This site on a DUF6455 domain-containing protein from Filomicrobium poses a mixed chemical problem. Its mostly helical surface places arginines next to acidic residues and exposed hydrophobic side chains, so an antibody has to accommodate both charges while covering the nonpolar patches. Nothing here was measured: all structures and binding effects are model predictions.

Target: MDWPRFRHVERQARRLSDMIEKLDVDTLSLIRLRQGNAYAEARTKCLHCTNAAECLEWLENWPHGGEPAAFCPIISLLESCRRSSKTASNAPL

Starting Fv: VH: EVQLVESGGGLVKPGGSLKLSCAASGFTSPPYFSSWVRQSPEKRLEWVAEVSSLFGRKYYPDTLTGRFTISRDNAKNTLYLEMTSLRSEDTAMYYCASEVREIEYWGQGTLVTVSA VL: DIVMTQSPSSLAVSVGEKVTMSCRSSQSLFSPYSGQNELAWFQQKPGQSPKMLIYWASTRASGVPDRFTGSGSGTDFTLTISSVQAEDLAVYYCKQDLNPPTFGGGTKLEIK

Predicted complex (target, then binder):
């Protein structure tokens, strides 16, 4: 078993999940976007992200942190699926 | 404030069993990992079990394989350690620990004494 | 298993003095996945549970005073207390997280 890899994958997956929660992202919309490819790309980018320290700091300072756009390579994707950024006609399930 | 409170320790004879509990509160986000660590009377620290929050993977040191089982009840925010076939060398203070974003939080511990 | 060796096993200093203690691992703790050395330092005061001071070899956990400094990489790591306070009386443990976690034997710090 490659312990360092599994630890890294677990931590990165949890960080992505925390970002989705704090930004109030519609998880069903994100998972279904482009037949799952958008979510798969987000997980891959987060797994290889070099801005983990900035991401951790933002999560720790929630809700008082700055804008994630400065560090998050998937921020545009996440924002496109935020409940607060959507109109009353929300994306279908 | 994060709080972890262990319970279920006590005196048990060799070959016996115990189930430890760890009640968690005060986390603003789910732990990444939850684990049990024991401290011997000689003050040596030894990791004994871990479960990950998202994938639910369970890990144990090879030396404890088959005797200890970690589990988590997410609805109760409670971590468990079931110990069987206990030996005198299992005598220790058992702590639960949880990691959020690289920071580990530890409970106060519960004492397990294995003695004839 | 990665063996963690701490030295000295104990030391005594006066308030205000600088303290340095060592942690050595049997193999490099650098993770190519995180880009970090997977080493943490813990403080255990008498009658208390361990508390994390440092992670990633040199990053202070939230609320830890800046007199605590972690340094080192690879197999050799150091915890430094720049000006010891009376409340720093404790045993200090290092822990690796590159493989299934293992701890050092501890360094006991006493205040003269």
């Amino acid at each position: 078993m490659d312990w360092p890899r599994f630890r890294h994958v677990e931590r990165q997956a949890r960080r992505l999940s925390d970002m989705i929660e704090k930004l109030d992202v519609d998880t069903l919309s994100l998972i279904r976007l482009r037949q799952g490819n958008a979510y798969a790309e987000a997980r891959t980018k987060c797994l290889h992200c070099t801005n983990a320290a900035e991401c951790l700091e933002w999560l720790e300072n929630w809700p008082h942190g700055g804008e994630p756009a400065a560090f998050c390579p998937i921020i545009s994707l996440l924002e496109s699926c935020r409940r607060s950024s959507k109109t009353a006609s929300n994306a279908p399930l | 404030e994060v709080q972890l409170v262990e319970s279920g320790g006590g005196l048990v004879k060799p070959g016996g069993s115990l189930k430890l509990s760890c009640a968690a509160s005060g986390f603003t986000s789910p732990p990444y990992f939850s684990s049990w660590v024991r401290q011997s009377p000689e003050k040596r620290l030894e990791w004994v079990a871990e479960v990950s929050s998202l994938f639910g993977r369970k890990y144990y040191p090879d030396t404890l394989t088959g005797r200890f089982t970690i589990s988590r009840d997410n609805a109760k925010n409670t971590l468990y350690l079931e110990m069987t076939s206990l030996r005198s060398e299992d005598t220790a203070m058992y702590y639960c620990a949880s990691e959020v974003r690289e920071i580990e939080y530890w409970g106060q511990g519960t004492l397990v004494t294995v003695s004839a | 298993d990665i063996v963690m060796t701490q030295s000295p096993s104990s030391l005594a200093v006066s308030v205000g003095e600088k303290v340095t203690m060592s942690c050595r691992s049997s193999q490099s703790l650098f993770s190519p996945y995180s880009g970090q050395n997977e080493l943490a330092w813990f403080q255990q005061k008498p009658g208390q549970s361990p508390k994390m001071l440092i992670y990633w070899a040199s990053t202070r956990a939230s609320g830890v005073p800046d007199r605590f400094t972690g340094s080192g990489s690879g197999t050799d790591f150091t915890l430094t207390i720049s000006s010891v306070q009376a409340e720093d009386l404790a045993v200090y443990y290092c822990k690796q997280d590159l493989n299934p976690p293992t701890f050092g034997g501890g360094t006991k710090l006493e205040i003269k």

Residues are numbered sequentially along each chain, without an antibody numbering scheme. The starting Fv was the first reference, and each mutant was built on and compared with the reference of the time, meaning the best design so far.

## Mutant 1

Heavy-chain F55R left computed binding essentially unchanged. In CDR-H2, Phe55 had packed against target Glu10 and Ala13. Arginine formed a salt bridge with Glu10, but heavy-chain Arg57 and Ser52 lost their polar bonds to that residue, suggesting an exchange of partners with no net benefit.

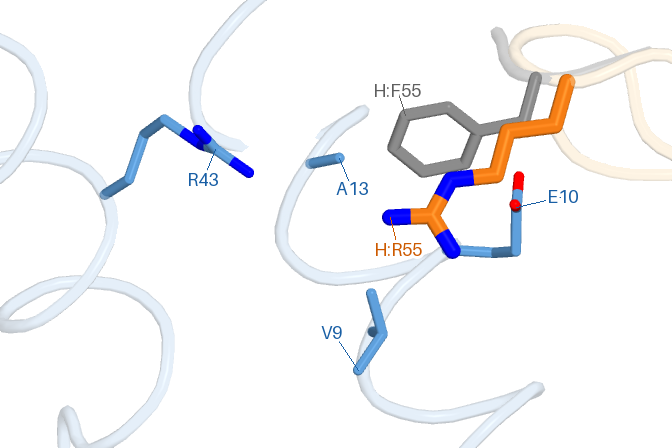
Heavy-chain F55R near target Val9, Glu10 and Ala13, with the old side chain gray, the new one orange and the target blue. In every panel, a dashed line is a polar contact in that particular model; the discussion ignores those that don't recur across predictions.

## Mutant 2

Light-chain P100K made little difference to predicted affinity. Lysine lay against target Trp3 as the CDR-L3 proline had, plausibly using its aliphatic stem, and its charge found no partner.

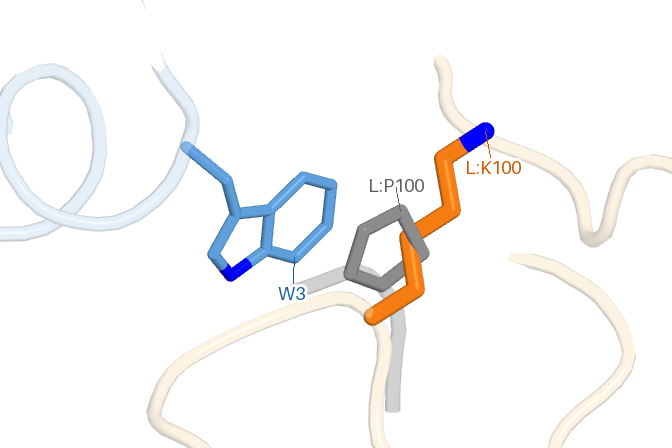
Light-chain P100K beside target Trp3.

## Mutant 3

Heavy-chain F33Y/F55I with light-chain S31A produced a large predicted loss. The complex could not be modelled reliably. Heavy-chain Phe33 had nestled against target Arg7, Glu10 and Arg11, where an added hydroxyl might not fit, but either accompanying substitution could share the blame.

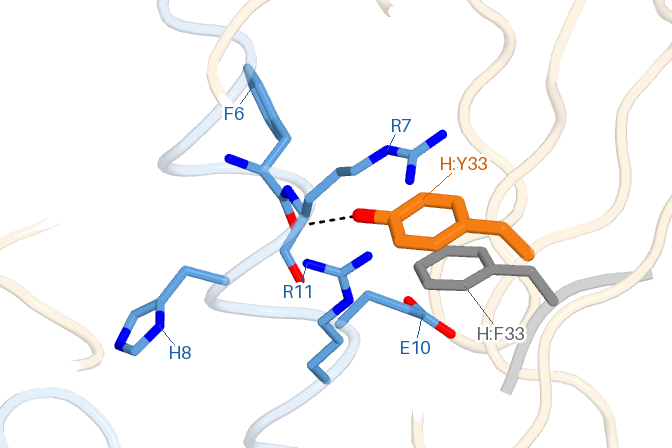
Heavy-chain F33Y among target Phe6, Arg7, Glu10 and Arg11.

## Mutant 4

With heavy-chain F55R/R101L, computed binding held steady. In CDR-H3, Leu101 gave up arginine's salt bridges to target Asp18 and Glu60 but kept its packing on Leu56 and Leu59. Heavy-chain Arg55 only grazed the target. Those bridges therefore seemed dispensable, perhaps because leucine suited the nonpolar patch.

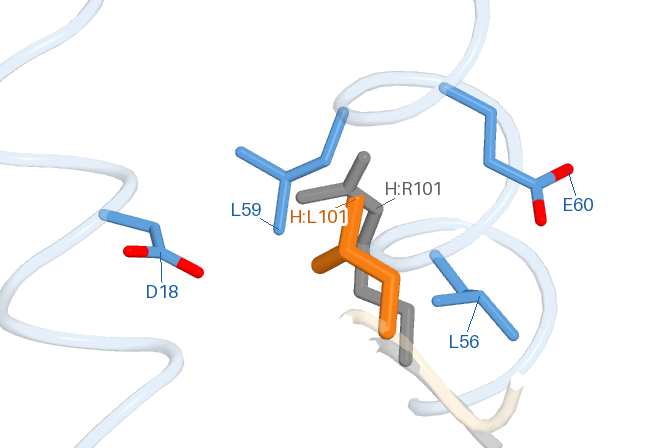
Heavy-chain R101L near target Asp18, Leu56, Leu59 and Glu60.

## Mutant 5

Heavy-chain S52Q with light-chain N99D was expected to reduce affinity. Ser52 had hydrogen-bonded to target Glu10, while Asn99 had a backbone hydrogen bond with target Trp3. No dependable binding geometry emerged, leaving the longer glutamine and the new negative charge both as suspects.

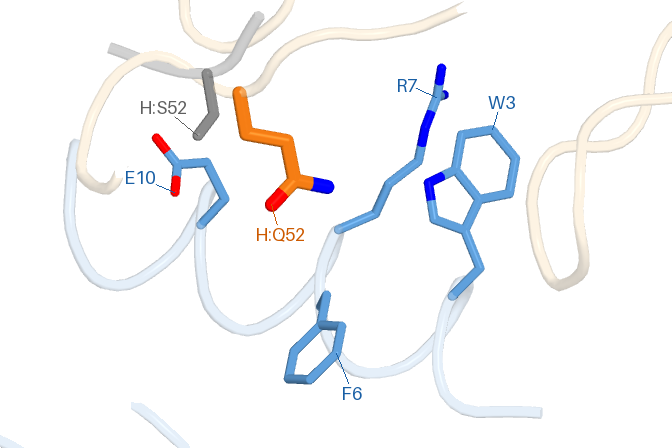
Heavy-chain S52Q near target Phe6, Arg7 and Glu10.

## Mutant 6

For heavy-chain S34T/R101L with light-chain P100K, the modelled interaction got much weaker, and the antibody's placement became uncertain. The latter two substitutions had been tolerated in separate mutants. Heavy-chain Ser34 had no stable target contact, so a branched threonine may have disturbed the loop's support, or the combination itself was unfavorable.

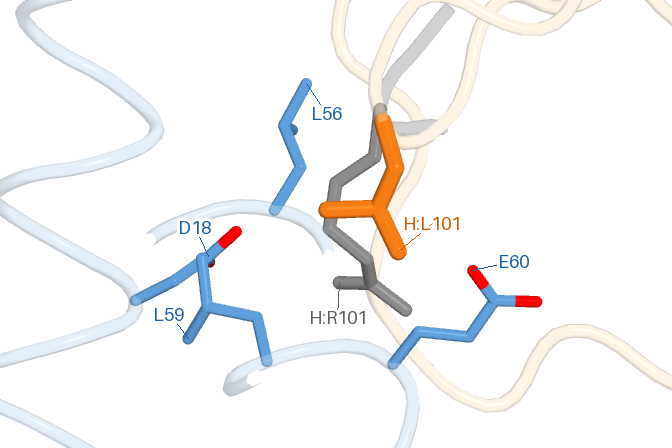
Heavy-chain R101L with target Asp18, Leu56, Leu59 and Glu60.

## Mutant 7

Heavy-chain R57H had no clear effect on predicted affinity. Histidine dropped the CDR-H2 salt bridge to target Glu10 and merely brushed target Phe6, implying that this bridge contributed little.

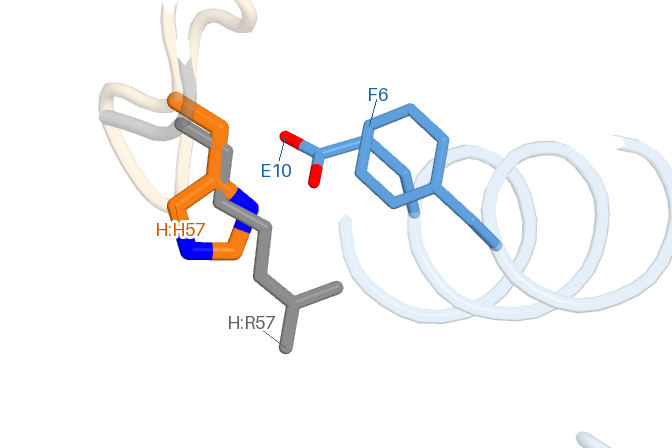
Heavy-chain R57H near target Phe6 and Glu10.

## Mutant 8

Computed binding stayed level with heavy-chain F33D/L54D and light-chain L98M. Asp33 traded aromatic packing for salt bridges to target Arg7 and Arg11, while Asp54 left target Ala13 to pair with Arg14. Met98 retained the contact with target Pro4. However, Asp33 sat close to the like charge of target Glu10, which may have offset the new attractions. The starting Fv remained the reference.

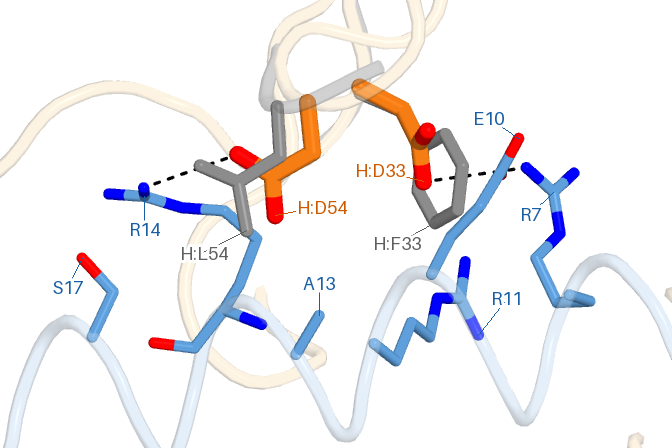
Heavy-chain F33D/L54D near target Arg7, Glu10, Arg11, Ala13 and Arg14.

## Mutant 9

Heavy-chain R101L with light-chain S31N/D97I raised computed binding, making this the new reference. Leu101 again covered target Leu56 and Leu59. In CDR-L1, Asn31 packed on target Pro4 and hydrogen-bonded to its backbone, which serine had scarcely reached.

Light-chain Ile97 surrendered salt bridges to target Arg7 and Arg11, but heavy-chain Glu99 and Glu102 gained bridges to Arg7 and Arg15, respectively. The basic patch thus kept acidic partners, which may explain why the aspartate could be spared. No single substitution could be credited.

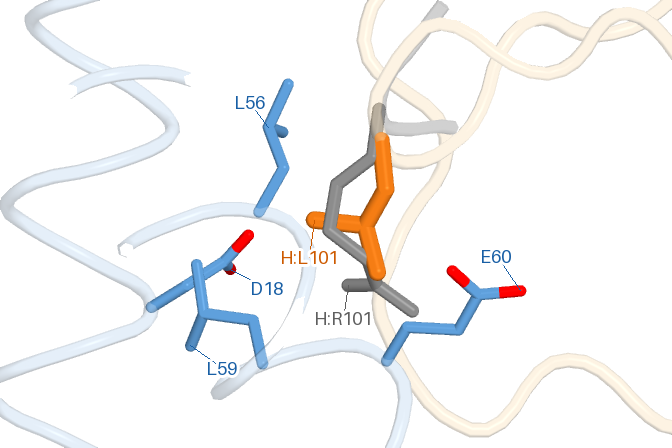
Heavy-chain R101L beside target Asp18, Leu56, Leu59 and Glu60.

## Mutant 10

Heavy-chain L101Y with light-chain N31M/P100F was expected to reduce affinity sharply. Methionine could not supply asparagine's side-chain hydrogen bond to target Pro4, and the aromatic rings added bulk beside target Leu56 and Trp3. Without a trustworthy complex, these remained only possible causes.

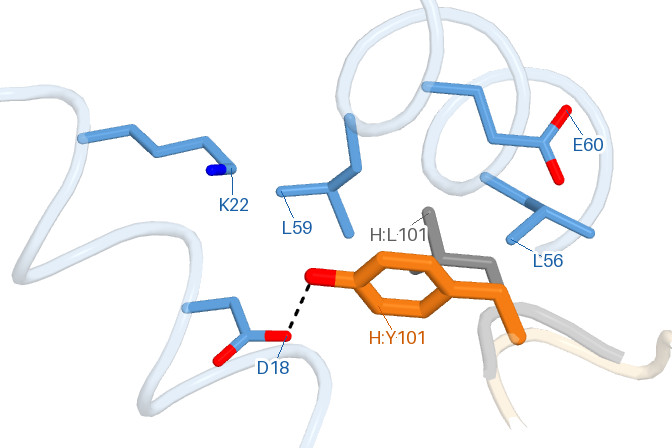
Heavy-chain L101Y near target Asp18, Leu56, Leu59 and Glu60.

## Mutant 11

Heavy-chain P31W with light-chain N99Y strengthened the modelled interaction, and both were carried into the reference. Tyr99 exchanged a backbone hydrogen bond with target Trp3 for packing on Pro4, a natural partner for an aromatic ring.

Trp31, like the proline, hardly reached target Arg14. Nearby, heavy-chain Ser29 gained hydrogen bonds to target Asp18 and Lys22, while heavy-chain Tyr32 lost its bond to Asp18. Replacing proline may have let CDR-H1 settle differently, although the two substitutions were never separated.

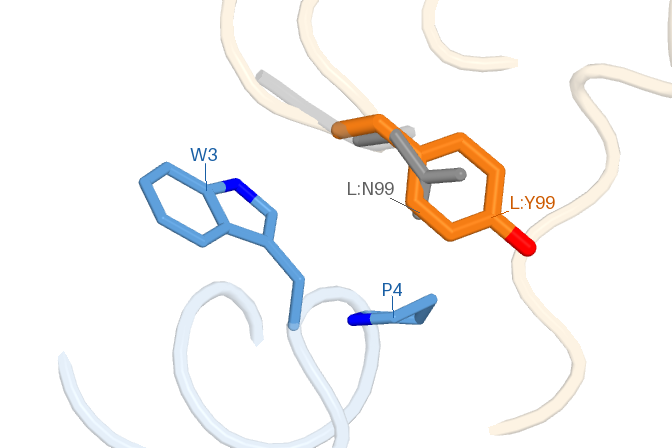
Light-chain N99Y beside target Trp3 and Pro4.

## Mutant 12

Computed binding went down with heavy-chain Y32Q/L54N/L101W. Gln32 still lay against target Arg11 and Arg14, and Asn54 moved from target Ala13 to Glu10. Trp101 kept target Leu56 and Leu59 while extending to Arg14, Arg15 and Asp18. These broader contacts did not explain the loss, though making positions 32 and 54 more polar may have cost hydrophobic burial.

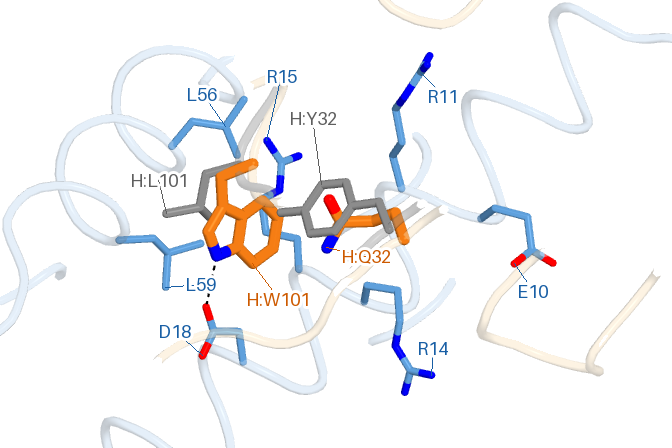
Heavy-chain Y32Q/L101W near target Arg11, Arg14, Arg15, Asp18 and Leu56.

## Mutant 13

Heavy-chain F55R, on the updated reference, gave a predicted gain and was kept. Packing on target Val9 and Glu10 gave way to a backbone hydrogen bond with Glu10, with no salt bridge. Light-chain Tyr99 also picked up contacts with target Trp3 and Arg7. Since F55R had been neutral in the starting Fv, its benefit apparently depended on the intervening substitutions, perhaps through a shift in how the antibody sat.

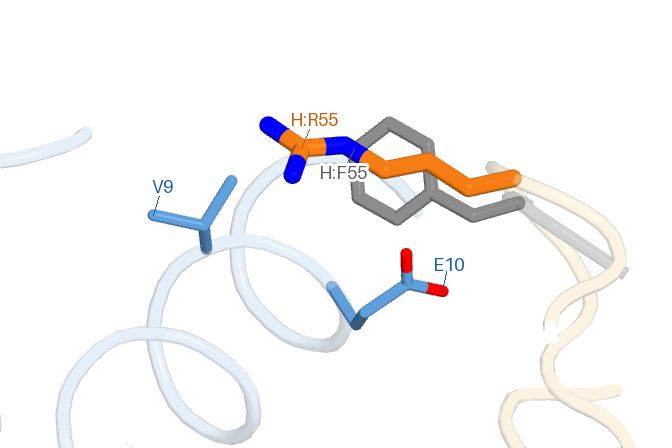
Heavy-chain F55R beside target Val9 and Glu10.

## Mutant 14

Heavy-chain E102F made the modelled interaction far weaker. Phenylalanine packed on target Arg11 and Leu56 but could not replace the glutamate's salt bridges to Arg11 and Arg15. As a lone substitution, it was good evidence that this CDR-H3 position needed its negative charge.

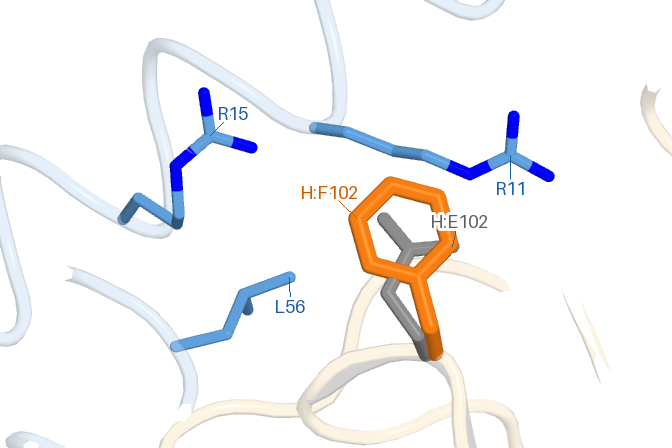
Heavy-chain E102F among target Arg11, Arg15 and Leu56.

## Mutant 15

A predicted loss followed heavy-chain P30G/Y59W. Gly30 replaced packing on target Asp18 with a backbone hydrogen bond, and heavy-chain Ser29 lost its bonds to Asp18 and Lys22. Trp59 held target Trp3 and Phe6 but let go of Met1. Glycine may have loosened CDR-H1, though the larger ring could also have contributed.

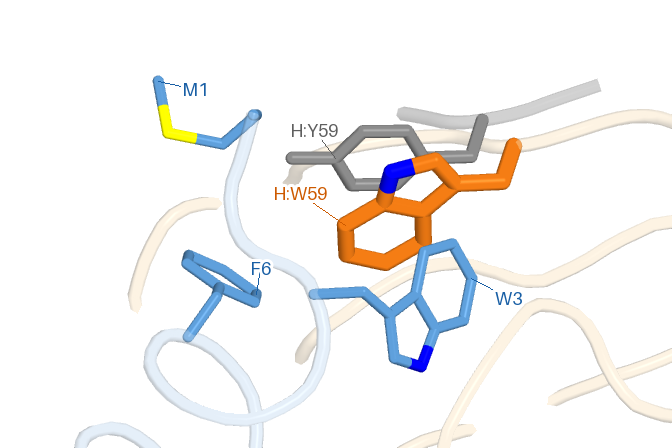
Heavy-chain Y59W near target Met1, Trp3 and Phe6.

## Mutant 16

Heavy-chain L54K with light-chain Y33M/S34T lowered computed binding. Lys54 kept target Ala13 but lost packing on Glu10, and Thr34 preserved the contact with target His8. Met33 lacked tyrosine's hydrogen bond to target Asp2, and light-chain Asn31 disengaged from target Pro4. A weaker CDR-L1 grip was one plausible cause.

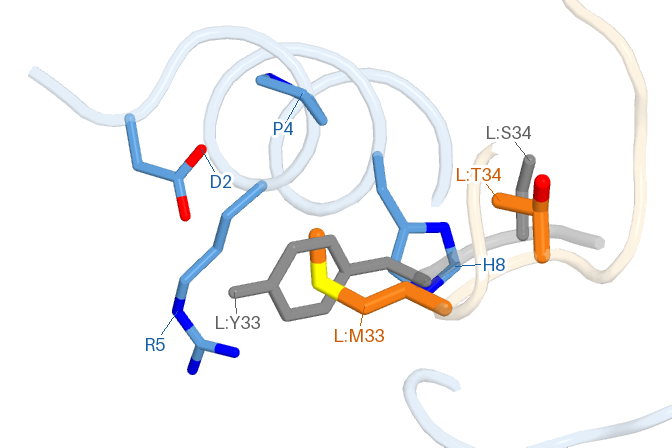
Light-chain Y33M/S34T near target Asp2, Pro4, Arg5 and His8.

## Mutant 17

Heavy-chain R57W with light-chain Y33K/L98D brought a large predicted loss. Trp57 packed on target Phe6, while heavy-chain Phe33 lost Phe6 and Arg11. Lys33 abandoned target Asp2 and Pro4 and lay against the positively charged Arg5, and Asp98 put a charge against nonpolar Pro4. Both light-chain changes looked chemically mismatched, but neither was tested alone.

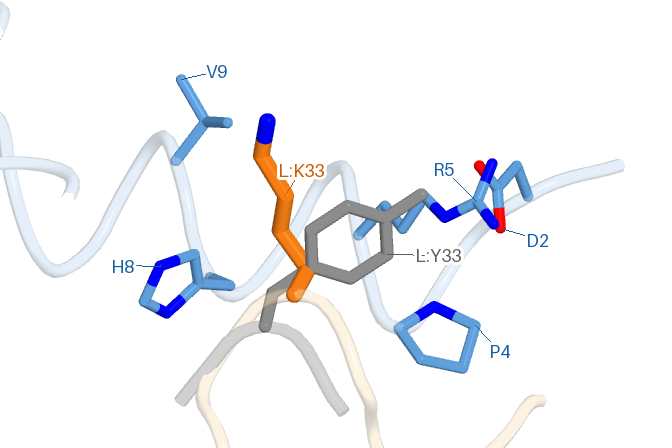
Light-chain Y33K near target Asp2, Pro4, Arg5 and His8.

## What the predictions favor

The best design overall was mutant 13, carrying heavy-chain P31W/F55R/R101L and light-chain S31N/D97I/N99Y. Its computed binding was far above that of the starting Fv, with a moderately confident modelled interface.

Final Fv: VH: EVQLVESGGGLVKPGGSLKLSCAASGFTSPWYFSSWVRQSPEKRLEWVAEVSSLRGRKYYPDTLTGRFTISRDNAKNTLYLEMTSLRSEDTAMYYCASEVLEIEYWGQGTLVTVSA VL: DIVMTQSPSSLAVSVGEKVTMSCRSSQSLFNPYSGQNELAWFQQKPGQSPKMLIYWASTRASGVPDRFTGSGSGTDFTLTISSVQAEDLAVYYCKQILYPPTFGGGTKLEIK

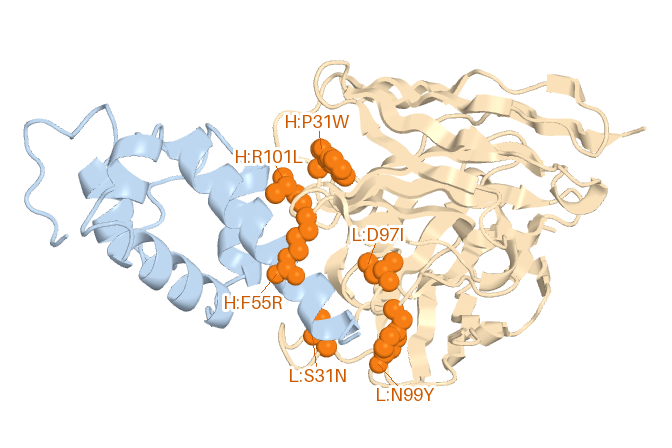
The final complex, with the target pale blue, the antibody pale orange and side chains that differ from the start as orange spheres.

The predictions favor acidic side chains facing target Arg7, Arg11 and Arg15. Heavy-chain Glu102 had the clearest support, accompanied by heavy-chain Glu50 and Glu99 and light-chain Glu38. Not every salt bridge mattered, since those of heavy-chain Arg57 and Arg101 and light-chain Asp97 could be given up.

At the target's N-terminal end, the models favor aromatic packing and neutral hydrogen bonding, supplied by light-chain Asn31, Tyr33 and Tyr99 and heavy-chain Tyr59. Leucine at heavy-chain 101 sufficed for target Leu56 and Leu59. Heavy-chain Phe33 and Leu54 covered the area around target Glu10, with Arg55 helping only in the later background, and heavy-chain Ser29 bonded to target Asp18 and Lys22.

The main thing to avoid is losing the acid at heavy-chain 102. More tentatively, because these changes came in combinations, the predictions discourage replacing light-chain Tyr33, putting a charge against target Pro4, using glycine at heavy-chain 30, or placing large aromatics at heavy-chain 101.